# Side-chain changes in a minibinder against mite Dscam2

The target is Down syndrome cell adhesion molecule-like protein Dscam2 from the house dust mite Dermatophagoides farinae; the sequence used may represent a single domain. The modelled site consists mainly of β-strands and adjoining loops.

Target sequence: MRRFAVCCLKISSIKSSPQSINANVQQQKRGPEFLIEPPGIITFINDTGTVITCSARGQPSPKIYWIYATIATENGIGGGSMMNHLIPVDGLQQIRHDSLASQLIYLPFKSNQYRQDVHSIRIRCIATNQFGSIQSHDIQIRACK

Starting minibinder, 63 residues: MSEYQRKAMLLNKFYDYLEDNGFPVDDIAAAMQDVVRHGTAEELLKLGPEEMRKVVKEIKKNQ

Predicted structure:
């Protein structure tokens, strides 16, 4: 029987790391967790644009979306679950998703295309699945023209 | 096609390139931010994957 060698070779010594203990709990906790949370302040100039990334894991993989943080909300009272969702403005913003991330892309823009309600806002990233929902801290977007 | 639509198309191609070549999420995030800031997506799309990995490593070092 090779249990003592397997203890070292079973990756048990590696599994004694906090990740091994958390891995067992994580398999039974399915709610979302952030892998990448955006910084609290993001500035950029109109010639460059920027990309803001939010990433989370969970089982099932969470849906990731963006909301306006400046709107006082009581979820569901306004009659729609999407009342605070950021709606990307065509020509100024894009949103891309992959399996674990969402990217909010601010395209470069001409100075006359600056909009305070697009380029100077507070937002949050939300990750949700059927087992839970988490939100980032506030992200202040500030474009300089 | 407008100039902003062309830029958006290049960014989408760059994203797809990185994803298709198995770059991890944090590498994709750093690289996307850099190419948007510098307008370099078209230039970097000419690289092969090995050269791109080196470039992305440099981007991450300079965060």
């Amino acid at each position: 029987m090779r249990r003592f060698a397997v203890c070292c070779l079973k990756i048990s010594s590696i599994k004694s790391s906090p990740q091994s203990i958390n891995a067992n709990v994580q398999q039974q906790k399915r709610g979302p967790e952030f892998l990448i949370e955006p910084p609290g302040i993001i500035t950029f100039i109109n010639d460059t644009g920027t990309v803001i990334t939010c990433s989370a894991r969970g089982q099932p993989s969470p849906k990731i979306y963006w909301i306006y943080a400046t709107i006082a909300t009581e979820n569901g009272i306004g009659g729609g679950s999407m009342m605070n969702h950021l709606i990307p403005v065509d020509g100024l913003q894009q949103i891309r998703h992959d399996s674990l991330a969402s990217q909010l892309i601010y395209l470069p823009f001409k100075s006359n295309q600056y909009r305070q309600d697009v380029h100077s806002i507070r937002i949050r990233c939300i990750a949700t699945n059927q087992f839970g929902s988490i939100q980032s801290h506030d992200i202040q977007i500030r474009a300089c023209k | 096609m407008s100039e902003y639509q062309r830029k958006a198309m290049l960014l989408n191609k760059f994203y797809d390139y990185l994803e298709d070549n198995g770059f991890p999420v944090d590498d994709i995030a750093a690289a996307m931010q850099d190419v948007v800031r510098h307008g370099t997506a078209e230039e970097l799309l000419k690289l092969g994957p090995e050269e791109m990995r080196k470039v992305v490593k440099e981007i991450k070092k300079n965060q």

All structures and binding effects described here are computed, not measured. Each design is compared with the parent, meaning the best design so far. Changes are always in the binder.

## 1. D16K/V36L

D16 lies in helix 1 and V36 in helix 2. Their contacts are unknown because the starting binder cannot be placed reliably on the target. Predicted affinity is lower with the two changes. The variant's placement is also uncertain, so contacts offer no explanation, and the starting design remains the parent.

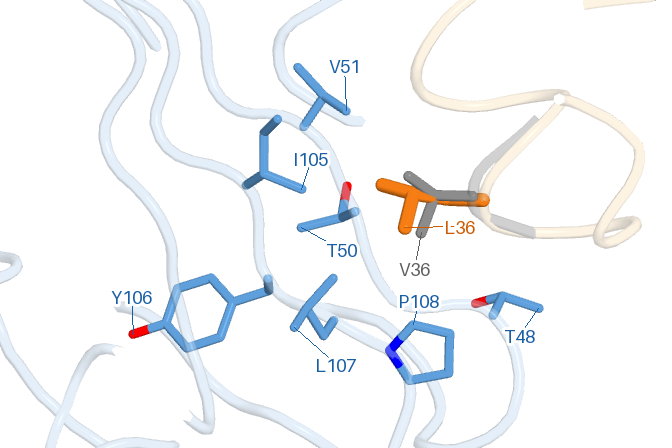
V36L near target T50, V51 and I105, with the old binder overlaid on the new pose, the old side chain gray, the new one orange and target residues blue. In every panel, a dashed line is a polar contact in that particular model; the text counts only contacts that most of the models share.

## 2. V25I/Q33E

Both changes fall in helix 2, where V25 and Q33 have no defined partners. Together they are expected to help, and this design becomes the parent. The binder now adopts a defined pose: I25 packs against target I36 and A101, while E33 grazes target T50 and V51. Isoleucine's extra carbon may fill a hydrophobic patch better, although neither change is tested alone.

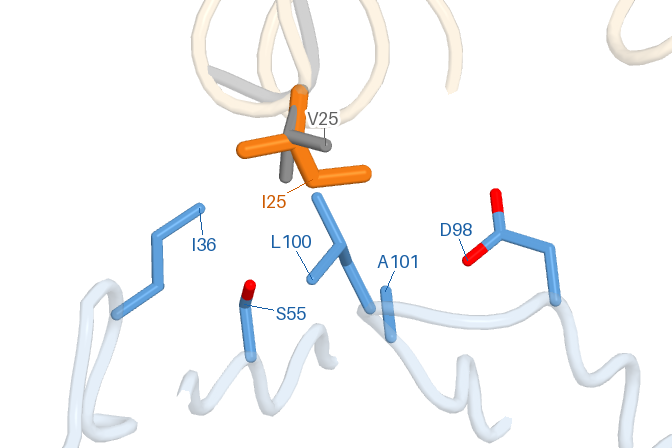
V25I beside target I36, S55 and A101.

## 3. A8D

A8, in helix 1, makes slight contact with target Q94. Aspartate here lowers predicted affinity. No reliable pose emerges, possibly because a carboxylate at this spot sheds water without gaining a suitable partner.

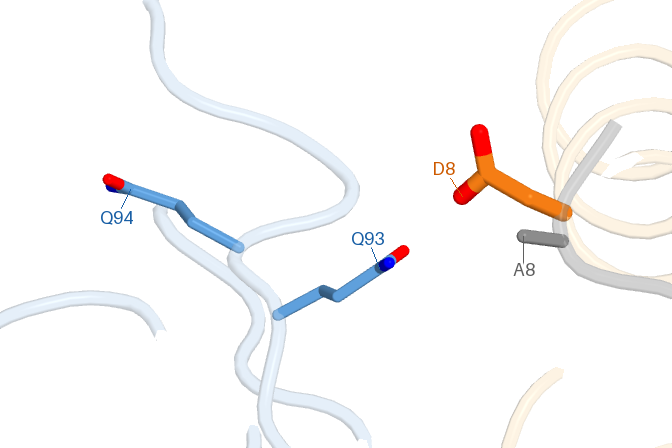
A8D with target Q93 and Q94.

## 4. A29L

The methyl group of A29, in helix 2, rests against target T53. Replacing it with leucine's side chain is expected to hurt. The new contacts are uncertain, but the helix may lie too close to the strand to accommodate the added bulk.

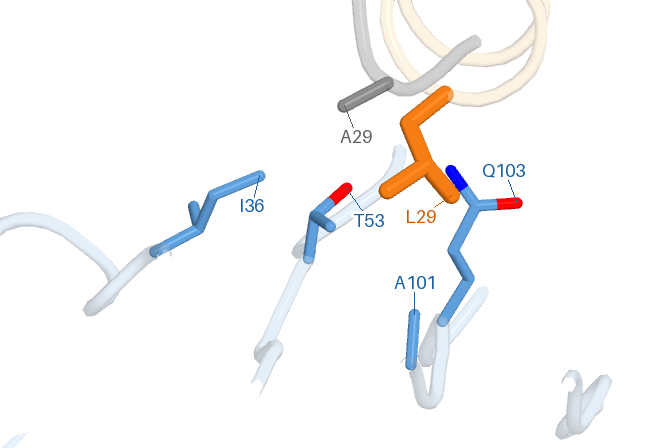
A29L among target I36, T53, A101 and Q103.

## 5. I25V/R37L

This design restores valine where I25 meets target I36 and A101, and replaces R37, which leans on target T48 from farther along helix 2. Predicted affinity is much lower, and the pose is no longer well defined. Reduced packing at position 25 is a plausible cause, but the loss of arginine may also contribute.

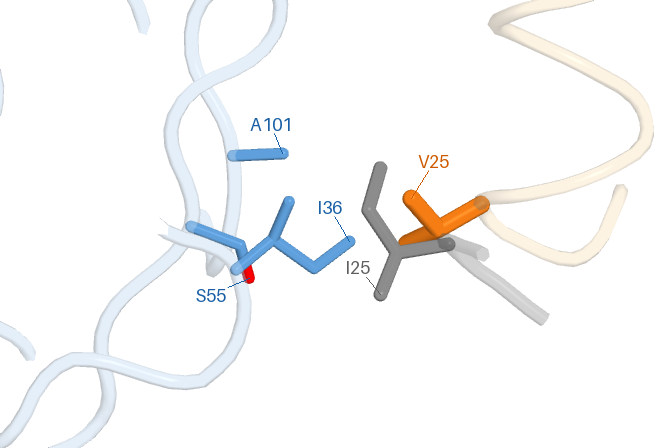
I25V near target I36, S55 and A101.

## 6. D16E

In the parent, D16 forms a salt bridge with target R96. Glutamate, with the same charge and an extra methylene, gives lower predicted affinity. Its contacts cannot be assigned, but the result suggests that side-chain reach matters even when charge is preserved.

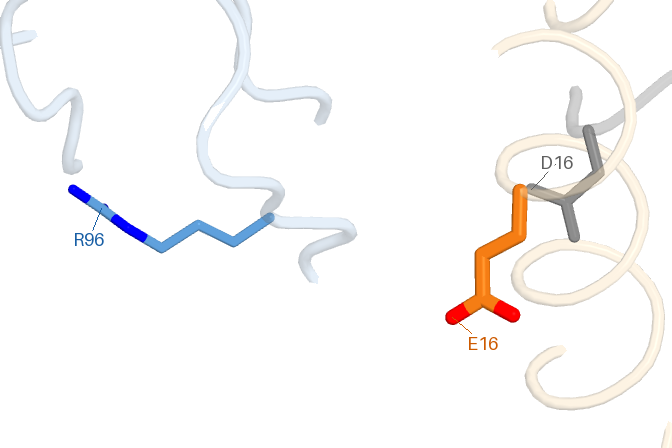
D16E and target R96.

## 7. M32H

M32 extends from helix 2 to lie against target V51 and Q103. Histidine is expected to hurt substantially, and leaves the binder without a dependable pose. A rigid, polar ring probably cannot follow the strand surface as flexible, nonpolar methionine does.

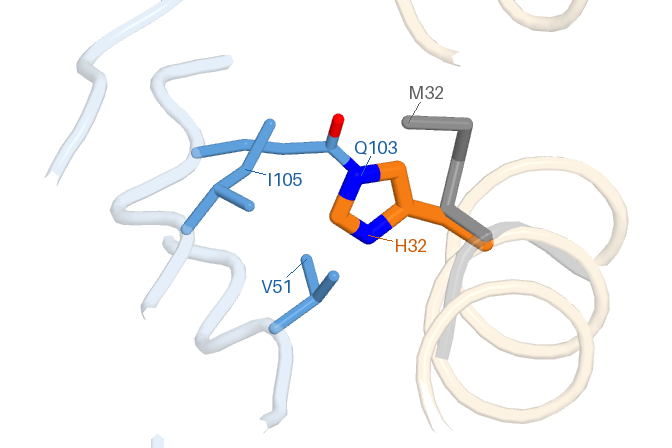
M32H overlaid on the parent's pose, with target V51, Q103 and I105.

## 8. I25L

I25, which contacts target I36 and A101, is exchanged for its isomer leucine. Predicted affinity falls, and the placement becomes uncertain. Since size and hydrophobicity hardly differ, the patch appears to prefer isoleucine's β-branched shape.

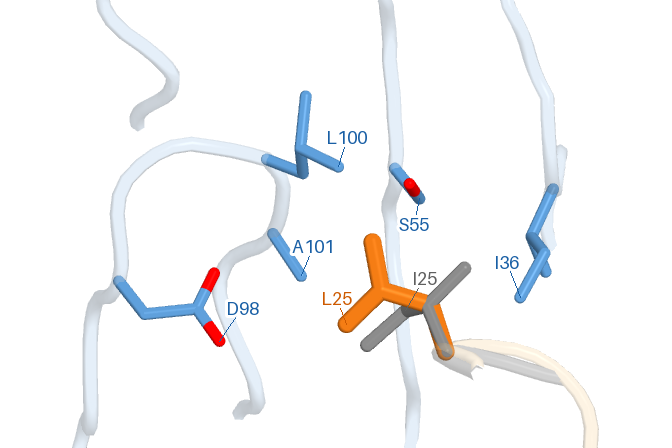
I25L on the parent's pose, near target I36, L100 and A101.

## 9. D16A/V36S

D16 pairs with target R96, and V36 sits against target G49, T50 and V51. Changing both gives much lower predicted affinity and no trustworthy pose. The loss of the salt bridge, of nonpolar packing or of both could be responsible.

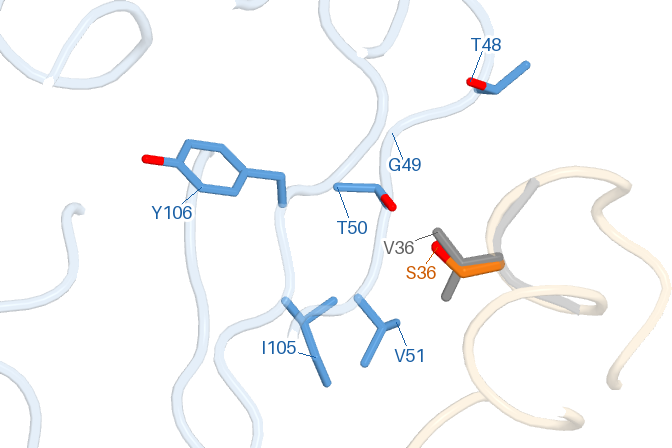
V36S on the parent's pose, beside target G49, T50 and V51.

## 10. N12Y/E33L

N12 in helix 1 only brushes target R96, and E33 in helix 2 has similarly light contact with target T50 and V51. The pair of changes is expected to hurt considerably. No new contacts can be assigned, and the marginal old ones do not explain so large an effect or show which change causes it.

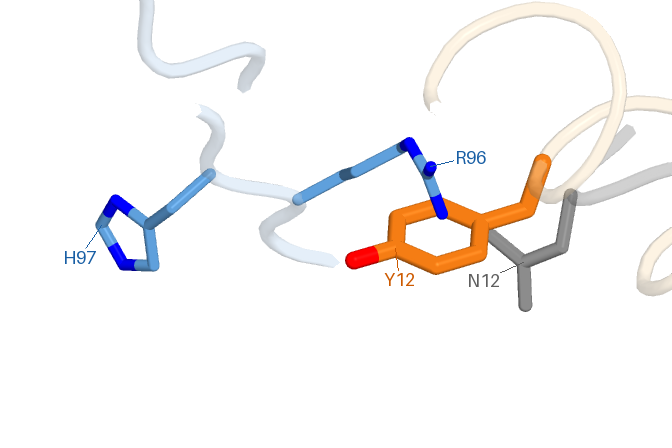
N12Y superimposed on the parent's pose, with target R96 and H97.

## 11. R37W

R37 lies against T48 in a target loop. With tryptophan in its place, predicted affinity is lower. The pose is unresolved; a broad, stiff indole may fit this loop less readily than arginine's flexible chain.

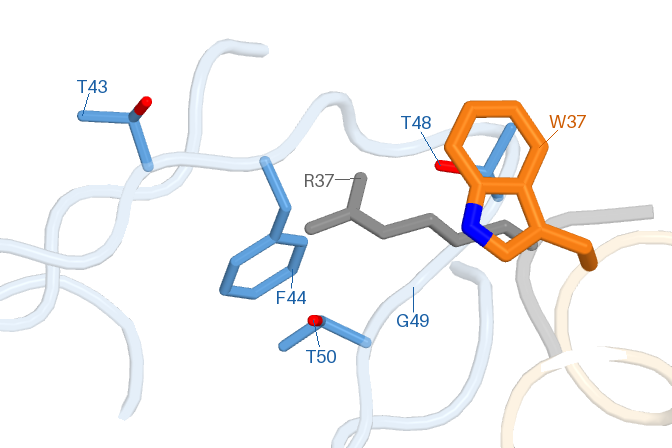
R37W near target F44, T48 and T50.

## 12. L11A/E19D

Within helix 1, L11 lightly touches target I105 and L107, while E19 sits near the like-charged target D98. Shortening both side chains is expected to hurt. The variant has no reliable placement, but any relief of repulsion may be outweighed by lost hydrophobic surface or by aspartate's weaker helix propensity.

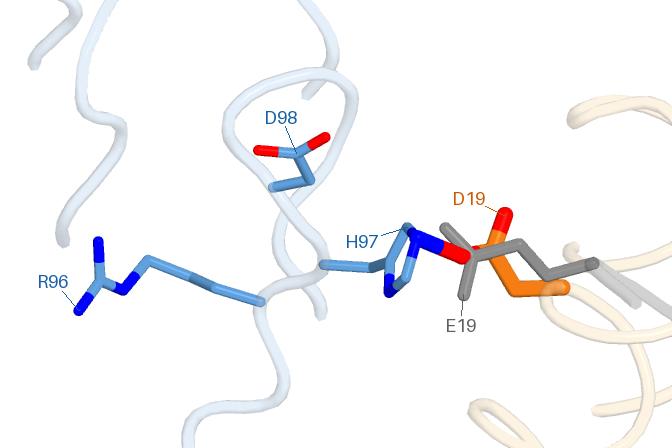
E19D with target R96, H97 and D98.

## 13. D16W

Tryptophan replaces D16, the salt-bridge partner of target R96. Predicted affinity drops sharply, and the new contacts are undetermined. Aromatic rings can stack on arginine, but here that possibility does not appear to compensate for the lost charge pair.

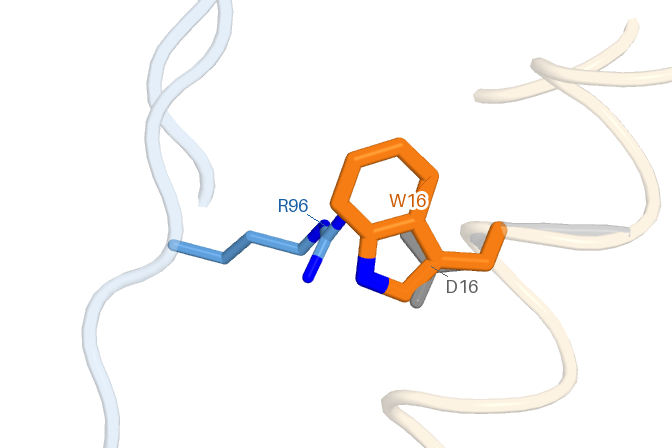
D16W laid onto the parent's pose beside target R96.

## 14. D16Y

The same aspartate, paired with target R96, becomes tyrosine. This change is also expected to hurt greatly and yields no credible pose. A hydroxyl on a bulky ring seems a poor substitute for a short carboxylate, consistent with the milder penalty for glutamate.

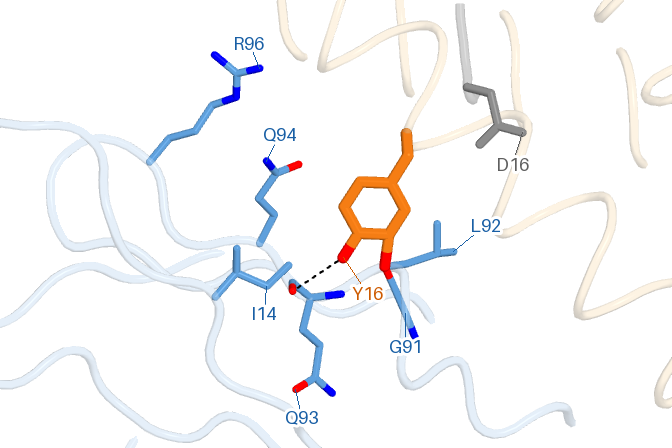
D16Y with target G91, L92, Q93, Q94 and R96.

## 15. V36A

V36, which covers target G49, T50 and V51, is trimmed to alanine. Predicted affinity is much lower, with no settled placement. Valine's methyl groups probably supply important packing, so the serine in design 9 may well have contributed to that loss.

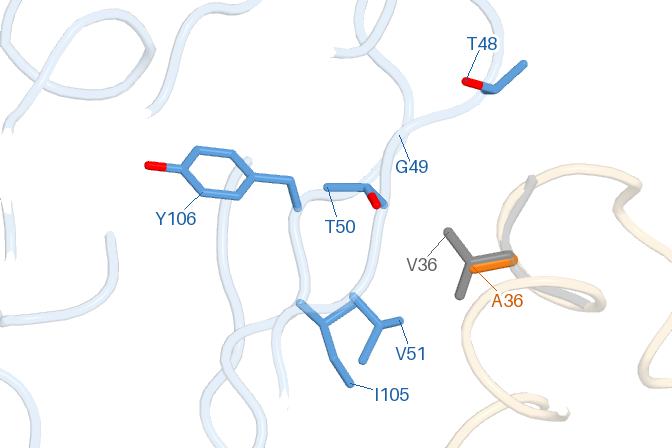
V36A on the parent's pose, near target G49, T50 and V51.

## 16. A8G/Y15V

A8 just reaches target Q94. Y15, also in helix 1, packs against target R96, D98 and Q103 and hydrogen-bonds to D98. The combined change lowers predicted affinity and leaves the pose in doubt. Removing the ring likely costs contacts, and glycine may loosen the helix, but these effects cannot be separated.

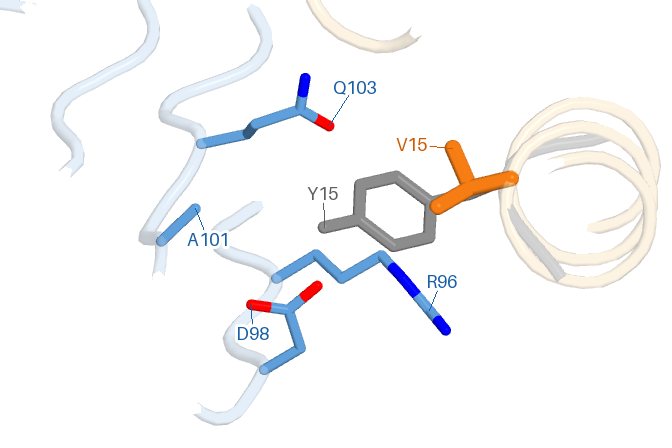
Y15V overlaid on the parent's pose, with target R96, D98 and Q103.

## 17. I25Q

Glutamine takes the place of I25 against target I36 and A101. It is expected to hurt severely, and its contacts cannot be established. A polar amide presumably suits these nonpolar partners poorly, which would explain a larger penalty than leucine's.

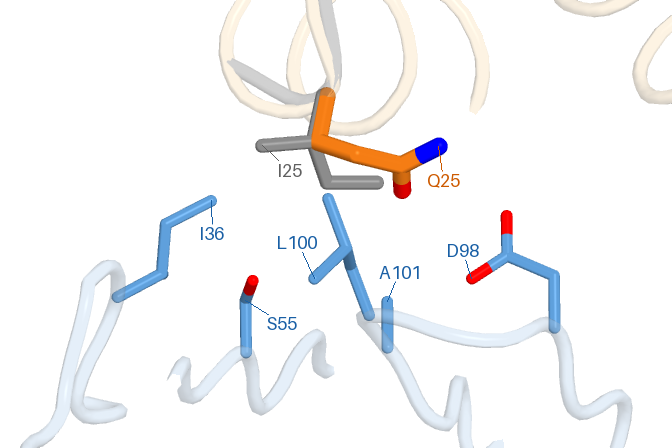
I25Q on the parent's pose, among target I36, S55 and A101.

## 18. A8Y

A8, in glancing contact with target Q94, becomes tyrosine. Predicted affinity is much higher, and the change is kept. Y8 packs against target G91, Q93, I105 and L107 and has modelled hydrogen bonds to the backbone of target G91, L92, Q93 and I105. Binder K7 also gains contact with target L107. The ring probably fills space that alanine leaves empty while carrying its hydroxyl to the target backbone, which the short, charged aspartate of design 3 is unlikely to do.

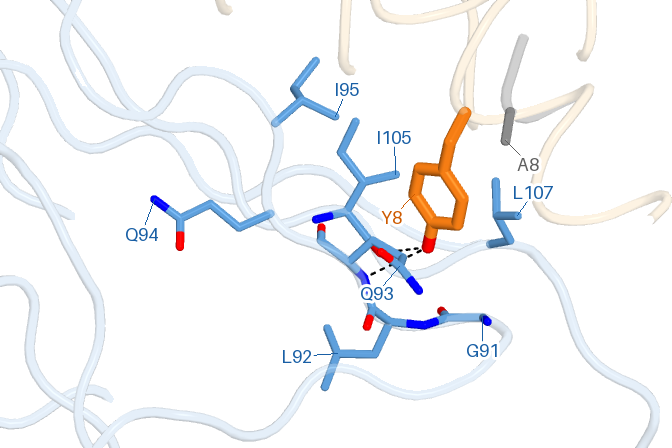
A8Y among target G91, L92, Q93, I105 and L107.

## The final design

The best design overall is design 18, which carries A8Y/V25I/Q33E. Its predicted affinity is much higher than that of the start, and its interface is modelled with confidence.

Final sequence: MSEYQRKYMLLNKFYDYLEDNGFPIDDIAAAMEDVVRHGTAEELLKLGPEEMRKVVKEIKKNQ

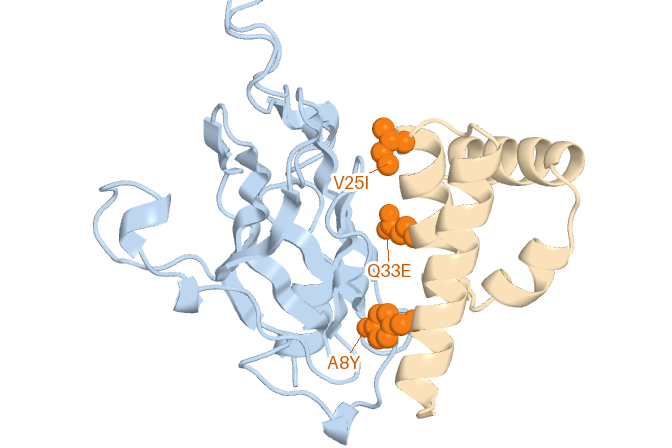
The final complex, with the target pale blue, the binder pale orange and the side chains changed by A8Y/V25I/Q33E as orange spheres.

## What the predictions favor

On helix 1, the predictions favor tyrosine at position 8, where it combines packing with hydrogen bonds to the target backbone. Nearby, binder Y4 and K7 contact target L107, and binder L11 meets target I105. Target R96 is engaged by a hydrogen bond from binder N12, packing from Y15 and a salt bridge from D16. Of these additional positions, only 16 is tested alone, and aspartate is preferred there to glutamate and especially to aromatic residues.

On helix 2, closely fitted nonpolar side chains are favored: isoleucine at 25 against target I36 and A101, alanine at 29 against target T53, methionine at 32 against target V51 and Q103, and valine at 36 over target G49 to V51. Arginine at 37 fares better than tryptophan beside target T48.

The changes to avoid, on these predictions, are aspartate at 8, loss of the short acid at 16, polar replacements at 25 or 32, added bulk at 29 and a smaller side chain at 36. Even the conservative changes D16E and I25L are expected to hurt, suggesting that this surface selects for shape as well as chemistry.